User: Here are the target and a starting nanobody, each numbered sequentially along its chain.

Target, bacterial aminodeoxychorismate/anthranilate synthase component II: MKKILVVDNFDSFTFNLVHLLREFEGISVLVRRNNVVEPREAEQADGVVLSPGPGLPKEAGRMPEIVRSFQGKIPFLGVCLGHQAIAEACGAKLKNLDQVMHGVESEIRILDSQDPLYRDVPEVITVGRYHSWVVDPDTLPSCLTVTAIDDSENIMSFRHNEDSLFGVQYHPESIMTPLGAGVLNSWLQSEVFSR

Nanobody: QVQLVESGGGLVQPGGSLRLSCAASGFTFSKYLMSWVRQAPGEGFEWVSSILATGKKYDGDSAKGRFTTSRDDAKNTLYLQMSNLQPEDTGVYYCATEPPGGGGNGYMSWGQGTQVTVSS

Structure prediction before any mutation:
Amino acid sequence: MKKILVVDNFDSFTFNLVHLLREFEGISVLVRRNNVVEPREAEQADGVVLSPGPGLPKEAGRMPEIVRSFQGKIPFLGVCLGHQAIAEACGAKLKNLDQVMHGVESEIRILDSQDPLYRDVPEVITVGRYHSWVVDPDTLPSCLTVTAIDDSENIMSFRHNEDSLFGVQYHPESIMTPLGAGVLNSWLQSEVFSR
Amino acid sequence: QVQLVESGGGLVQPGGSLRLSCAASGFTFSKYLMSWVRQAPGEGFEWVSSILATGKKYDGDSAKGRFTTSRDDAKNTLYLQMSNLQPEDTGVYYCATEPPGGGGNGYMSWGQGTQVTVSS
């Protein structure tokens, strides 16, 4: 039984993400809001999922502390705000989009079909997006590898080259991301959790 | 500045119908995905349906075959036509959207909700 800690960043639709995670075989989910989560709860987890949420990572309670304290020690998957938080922890900067994504569908291209997130998906998938910030590609540190991009070459996902840190800018829990459950399951069933 | 005001709730008998409305202001309604979300007494939130700016619709399992979401961009109004209502549909129904501007995605504006009660 894999114990997954979800750090809830007060996203109104965290219930969709938690619902999907709980439907996978062998998964136990503990949910904690970012203002009450304790480092010991992450220490006791097999992996951490960082939810979407409002604002910027520096405004998300103890989420940045959890990332800093446990990167390299347990697997992380960051969704939207969480993706941005992991990137910042690794030294990247965020930039504001000229065109804010207010619940739109877009296509993304998978750059690495062997990535733990993408082994069961085609090269191009449709995803739901709800964000006004992205990781600035000009600031991306060499420890991160981009694993998906949109048509404007905005970073849509990445992995850390050594630590088990993964981020997706899009929303795998959204109805607009039909293959999103597959992405989450691929990560959960991957060798990332065999350590 | 974003305002969402739901209306049209009320008491109906099982098998009855209601039409909910959500009047929106403070943003360019026609560019936004809009959603209906509900909460039964003592329960968490349940997504009901969404309609994209393009008019494409997504329905949750509870809505399929019984509820129809529509939008009138000229009137900045979102609608939910509900039919064949059952007691388990009782709850507060909220209109929701991503607000313009601000920080990262995940900011949701919600109305105050409108009560739907299905009871004999």

What is the site like?

Reply: It combines aromatic target residues (Phe13, Phe15, His102, Tyr130, Trp133), hydrophobic Ile175 and Met176, acidic Glu105 and loop backbone. All structures and outcomes here are model predictions, not measurements. The starting nanobody, our first reference, has no reliable pose.

User: What about p.Lys31Asp in CDR1 with p.Glu98Tyr and p.Asn105Glu in CDR3?

Reply: Predicted binding is essentially unchanged, so the reference stays. Tyr98 rests on target Tyr130, but Asp31 only grazes target His102 and the binder's Glu105 finds no stable partner.

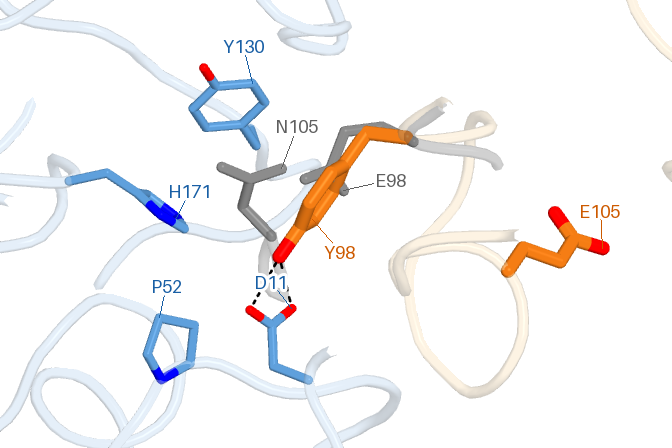
p.Asn105Glu and p.Glu98Tyr near target Asp11 and Tyr130, with the old binder overlaid on the new pose: old side chains gray, new orange, target blue. Only one of the repeated predictions is pictured each time, with dashes for its possible hydrogen bonds; the description keeps to bonds found in a majority of the models.

User: And p.Leu33Met in CDR1?

Reply: It leaves predicted binding about level and is not kept, although the flexible methionine lies against target Gly103, Tyr130 and Met176.

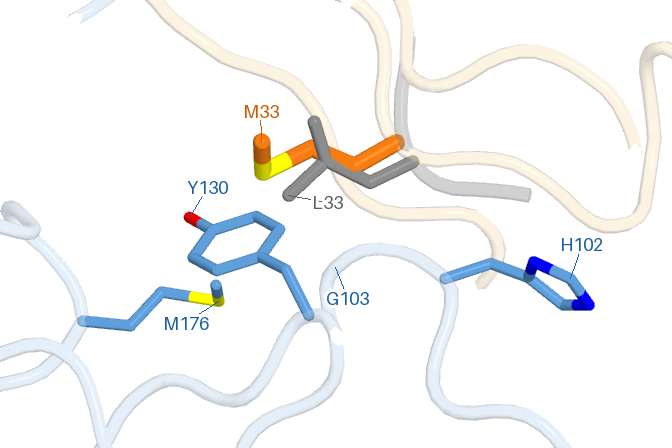
p.Leu33Met near target Gly103, Tyr130 and Met176.

User: Suppose p.Leu33Met comes with p.Leu52Ser in CDR2?

Reply: Predicted binding is reduced, with no dependable pose. Since Met33 alone is neutral, losing the hydrophobic Leu52 is the likely cost.

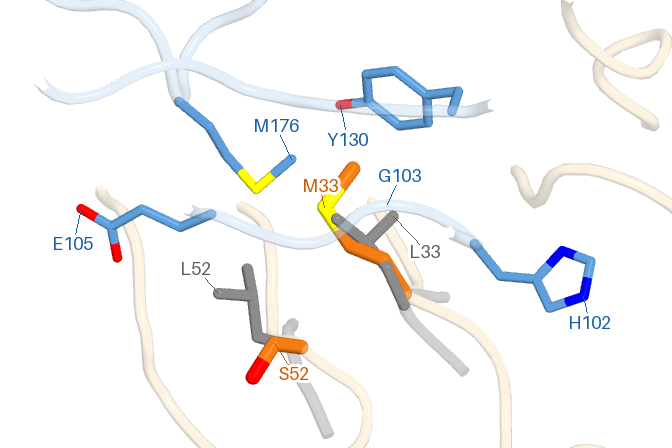
p.Leu33Met and p.Leu52Ser near target Glu105, Tyr130 and Met176.

User: What about p.Gly103Arg, p.Gly104Ser and p.Gly106Arg in CDR3?

Reply: They are predicted to weaken binding. Replacing glycines may restrict the loop, but no trustworthy pose shows how.

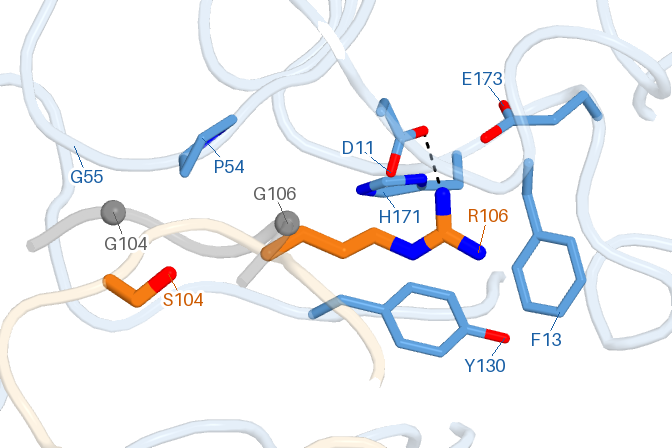
p.Gly106Arg and p.Gly104Ser near target Pro54, Gly55 and Tyr130.

User: And p.Tyr32Phe and p.Leu33Ile in CDR1, with p.Tyr107Phe in CDR3?

Reply: Predicted binding is reduced. These conservative swaps leave the pose unresolved, so contacts offer no explanation.

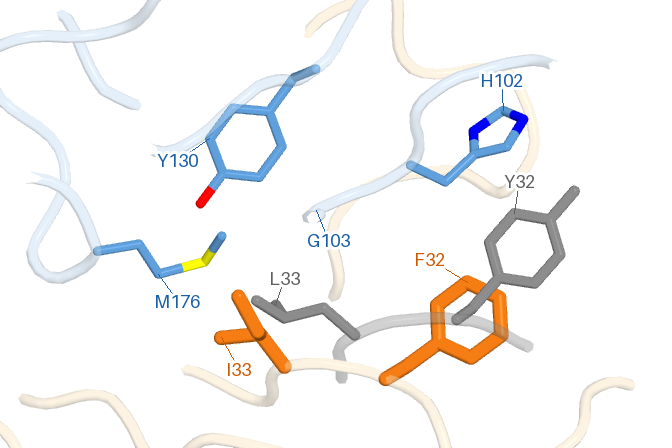
p.Leu33Ile and p.Tyr32Phe near target His102 and Tyr130.

User: How do p.Glu98Tyr, p.Gly102Arg and p.Met108Trp fare in CDR3?

Reply: Predicted binding is improved, and this mutant becomes the reference. Tyr98 packs against target His102 and Tyr130 and hydrogen-bonds to the latter's backbone. Trp108 covers target Ser12, Phe13 and Tyr130, while Arg102 has no settled contact. Aromatic rings plausibly suit this aromatic patch, though no mutation is isolated.

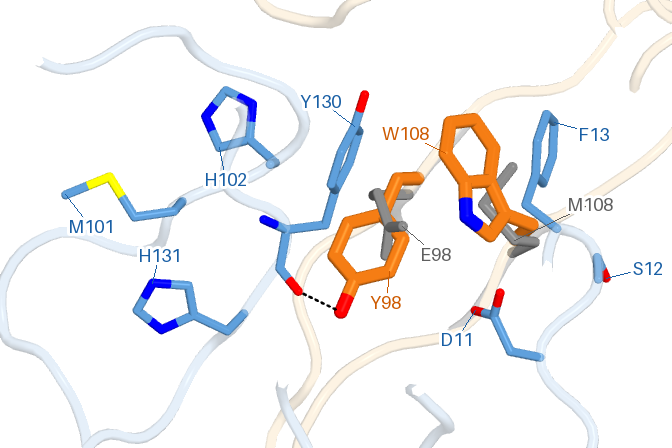
p.Glu98Tyr and p.Met108Trp near target Phe13, His102 and Tyr130.

User: What about p.Lys31Ala with p.Leu33Met in CDR1?

Reply: The pair is predicted to strengthen binding, and both are carried forward. Position 31 keeps its backbone hydrogen bond to target His102, which needs no lysine side chain. Met33 retains leucine's contacts with target Gly103 and Met176 and also reaches Tyr130. Either mutation could be responsible.

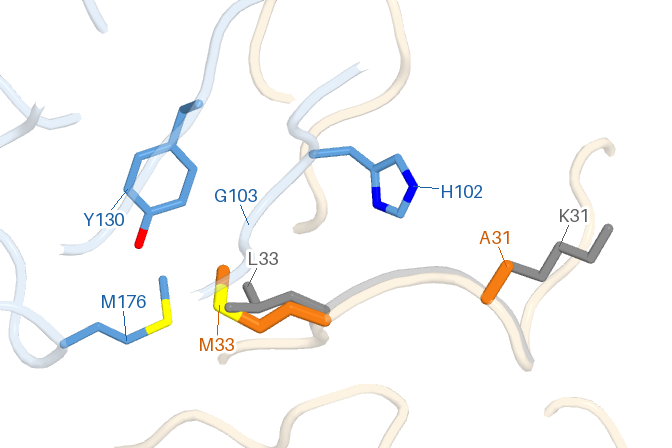
p.Leu33Met and p.Lys31Ala near target His102, Tyr130 and Met176.

User: And p.Leu52Arg with p.Tyr58Leu in CDR2?

Reply: Predicted binding is sharply reduced and the pose becomes uncertain. In the reference, Leu52 lies on target Glu105 and Met176, while Tyr58 hydrogen-bonds to that glutamate and covers target Ile175 and Met176. Arginine may fit the hydrophobic surface poorly, and leucine cannot supply tyrosine's hydrogen bond.

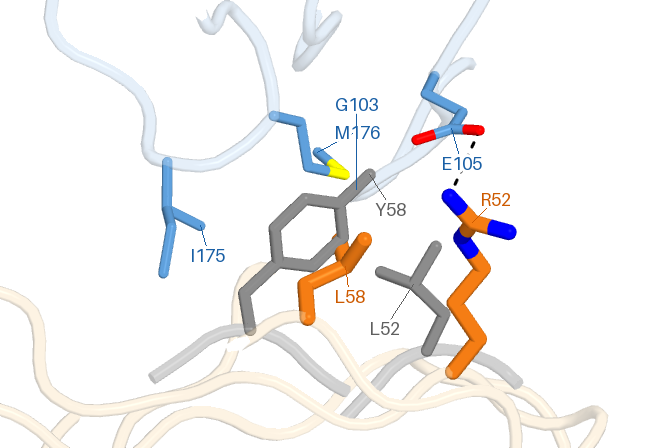
p.Tyr58Leu and p.Leu52Arg near target Glu105, Ile175 and Met176.

User: What does p.Gly103Phe do in CDR3?

Reply: It is predicted to weaken binding. Like glycine, the ring only brushes target Leu56 and Trp133, adding a faint touch on Glu59. The binder's Gly101 gains a backbone hydrogen bond to target Ser132, so contacts don't explain the decline; lost flexibility might.

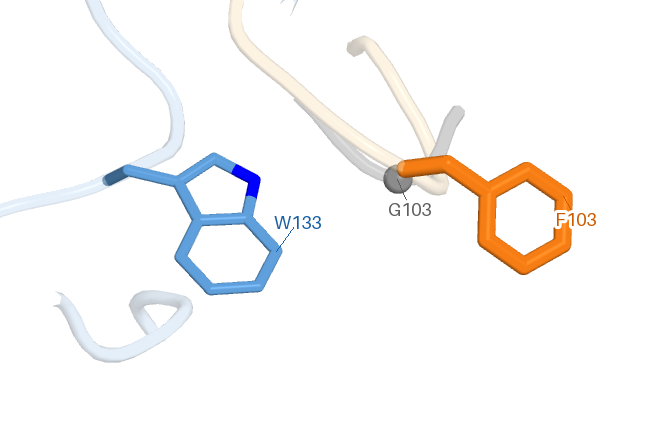
p.Gly103Phe near target Trp133.

User: What about p.Pro99Val, p.Gly101Ser and p.Asn105Glu in CDR3?

Reply: Predicted binding is greatly improved, making this the reference. Like asparagine, the binder's Glu105 contacts target Pro54 and hydrogen-bonds to Gln84 and the Gly55 and Ser132 backbones. It also packs against target Gln84, His131 and Trp133, and trades a further Gly55 bond for one to the Trp133 backbone.

Ser101 forms a backbone hydrogen bond to target Ser132, Pro100 settles on target His102, and position 99 still lacks a lasting contact. Glutamate's longer reach may help, but it was neutral in the earlier combination, so the surrounding loop probably matters.

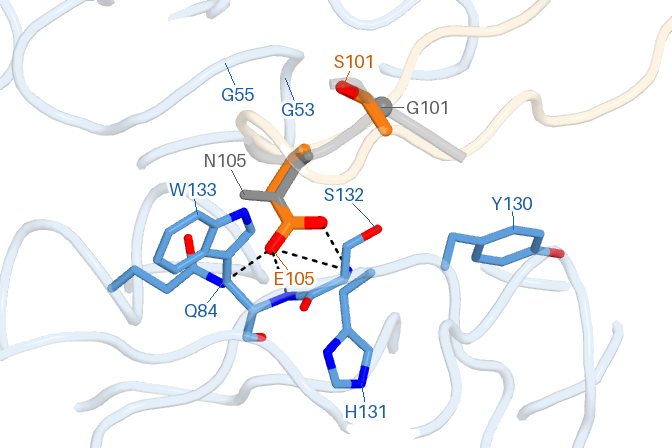
p.Asn105Glu and p.Gly101Ser near target Gln84, Ser132 and Trp133.

User: And p.Ala31Asp in CDR1?

Reply: This is predicted to strengthen binding and joins the reference. Position 31 actually loses its backbone hydrogen bond to target His102, keeping only a light touch. Elsewhere, framework Trp47 gains contact with target Asn16, and Trp108 exchanges packing on target Ser12 for a hydrogen bond to Asp11. The benefit may be indirect.

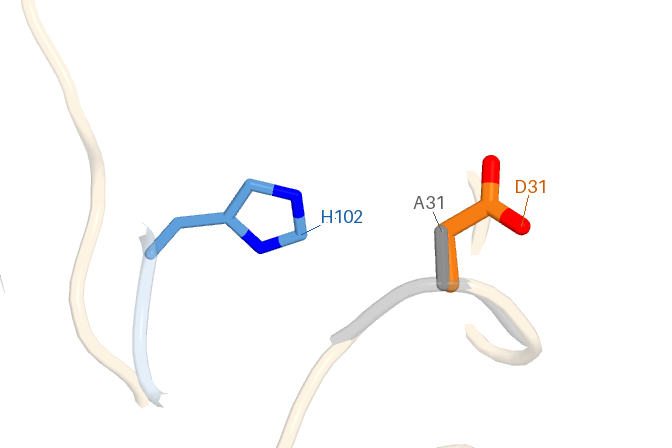
p.Ala31Asp near target His102.

User: What about p.Lys56Ala and p.Tyr58Trp in CDR2, with p.Arg102Leu in CDR3?

Reply: Predicted binding is reduced. The Lys56 salt bridge and Tyr58 hydrogen bond to target Glu105 disappear. Leu102 keeps its backbone bonds but loses arginine's bonds to the target Leu97 and Asp98 backbones, and Trp108 lets go of target Asp11. Trp58 spreads onto target Thr126 and Pro178, apparently without compensating for those polar losses.

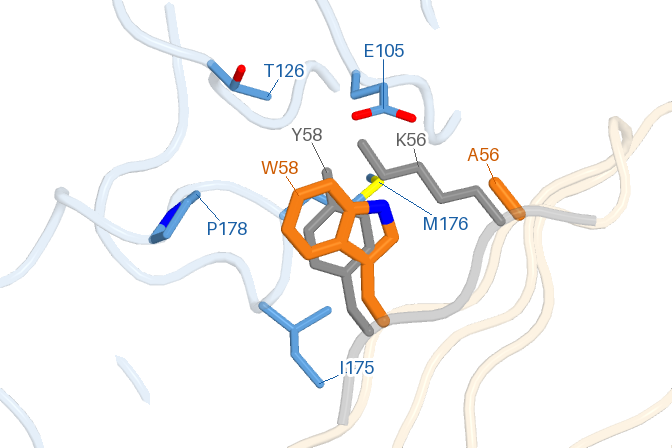
p.Tyr58Trp and p.Lys56Ala near target Glu105, Ile175 and Pro178.

User: And p.Tyr32Arg, p.Tyr58Lys and p.Ser101Asn, one in each CDR?

Reply: Together they are predicted to weaken binding. Lys58 forms a salt bridge with target Glu105 but misses Met176. Arg32 gives up tyrosine's packing on target His102, and Trp47 leaves target Phe13, Asn16 and Ser174. Asn101 preserves the backbone bond, so lost aromatic packing seems the likelier cause.

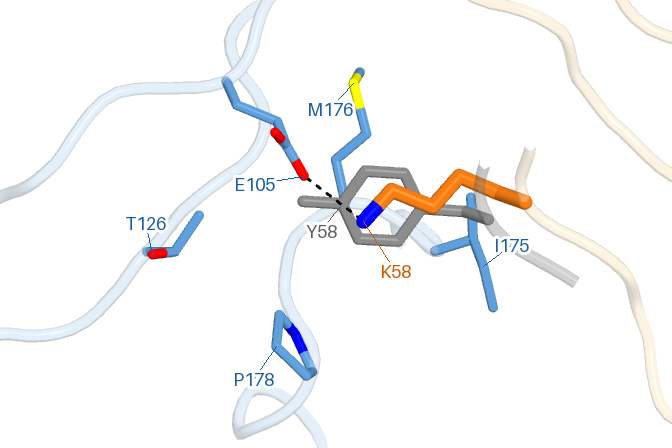
p.Tyr58Lys near target Glu105, Ile175 and Met176.

User: What about p.Tyr58Thr in CDR2, with p.Pro100Ile and p.Gly106Thr in CDR3?

Reply: Predicted binding is heavily reduced, and no reliable pose remains. Threonine is much shorter than Tyr58. Pro100 on target Val100 and His102, and Gly106 skimming target Gly53 and Pro54, may also shape the loop in ways branched residues cannot.

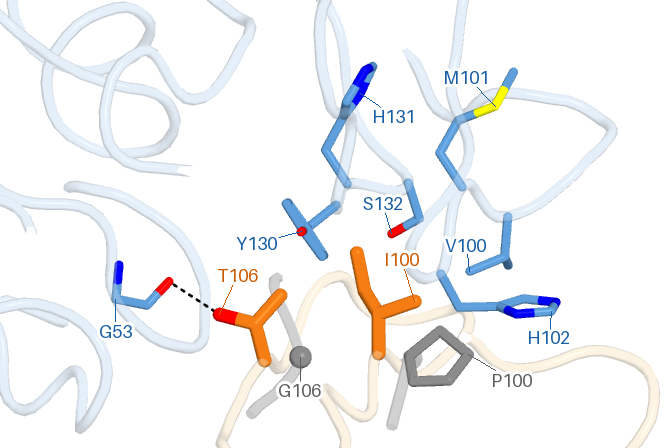
p.Pro100Ile and p.Gly106Thr near target Gly53, Val100 and His102.

User: And p.Asp59Glu in CDR2 with p.Ser101Thr in CDR3?

Reply: Predicted binding is about the same, so neither is adopted. Either acid at 59 merely skirts target Ile175, and position 101 holds target Ser132 through its backbone, which threonine preserves.

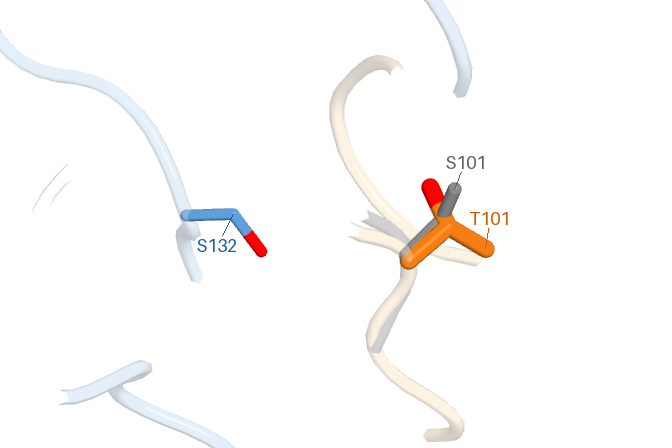
p.Ser101Thr near target Ser132.

User: What about p.Ser50Ile in CDR2, with p.Ala96Leu and p.Trp108Val in CDR3?

Reply: They are predicted to weaken binding severely. Ile50 gains packing on target Ile175 and Met176, and Leu96 stays on target Phe13. However, Val108 loses tryptophan's contacts with target Asp11 and Tyr130, framework Val37 leaves target Phe13 and Phe15, and Tyr98 loses its hydrogen bond. Removing the large ring, crowding from the other mutations, or both could be responsible.

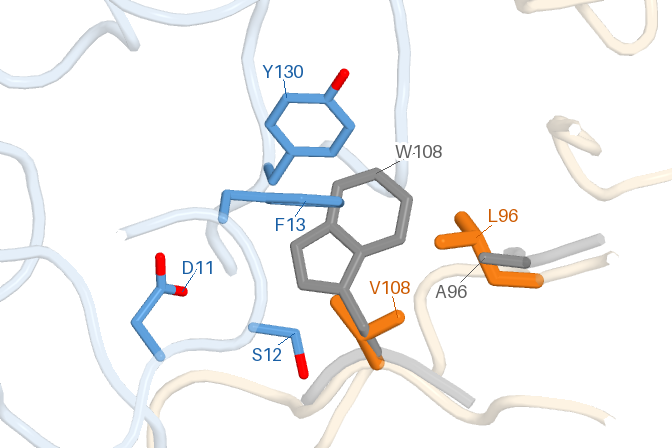
p.Trp108Val and p.Ala96Leu near target Asp11, Phe13 and Tyr130.

User: And p.Tyr98Gly in CDR3?

Reply: Predicted binding is greatly reduced. Glycine only grazes target His102 and loses both packing and hydrogen bonding with target Tyr130. Trp47 also slips off target Phe13, Asn16 and Ser174. This single mutation suggests that Tyr98 steadies the wider interface.

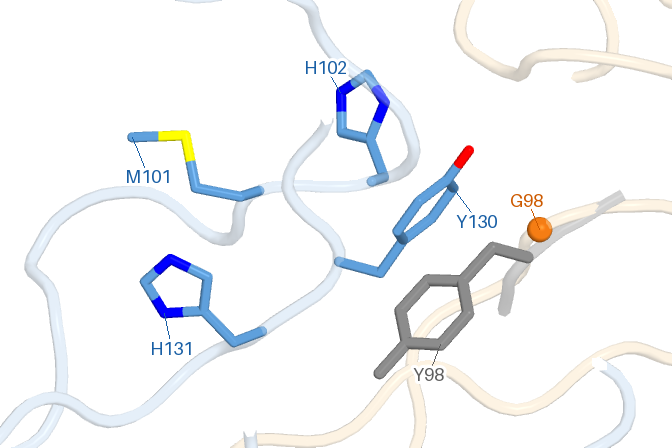
p.Tyr98Gly near target His102 and Tyr130.

User: Which design comes out best?

Reply: The reference established by p.Ala31Asp, with a confident pose and predicted binding greatly improved over the start. It carries p.Lys31Asp, p.Leu33Met, p.Glu98Tyr, p.Pro99Val, p.Gly101Ser, p.Gly102Arg, p.Asn105Glu and p.Met108Trp.

Its sequence: QVQLVESGGGLVQPGGSLRLSCAASGFTFSDYMMSWVRQAPGEGFEWVSSILATGKKYDGDSAKGRFTTSRDDAKNTLYLQMSNLQPEDTGVYYCATYVPSRGGEGYWSWGQGTQVTVSS

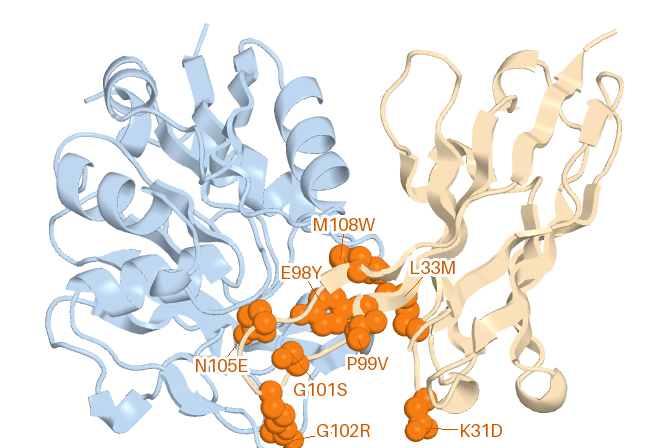
The final complex, with the target pale blue, the binder pale orange and side chains differing from the start as orange spheres.

User: What does this target want from a binder?

Reply: The predictions favor aromatics that also hydrogen-bond: most clearly Tyr98 against target His102 and Tyr130, with Trp108 by target Asp11 and Phe13, and Tyr58 spanning target Glu105, Ile175 and Met176. Hydrophobic Met33 and Leu52, aromatic Tyr32 and positive Lys56 support them, while framework Val37, Phe45, Trp47 and Trp110 cover the target's Phe13 and Phe15 patch.

In CDR3, they favor Pro100, serine or threonine at 101, and long polar Arg102 and Glu105 reaching target backbone. In CDR1, Asp31 is preferred to alanine.

They argue against shrinking the aromatic anchors, placing bulk at the CDR3 glycines, or trading polar bonds for extra packing. Most of these preferences come from combined mutations, so individual contributions remain uncertain.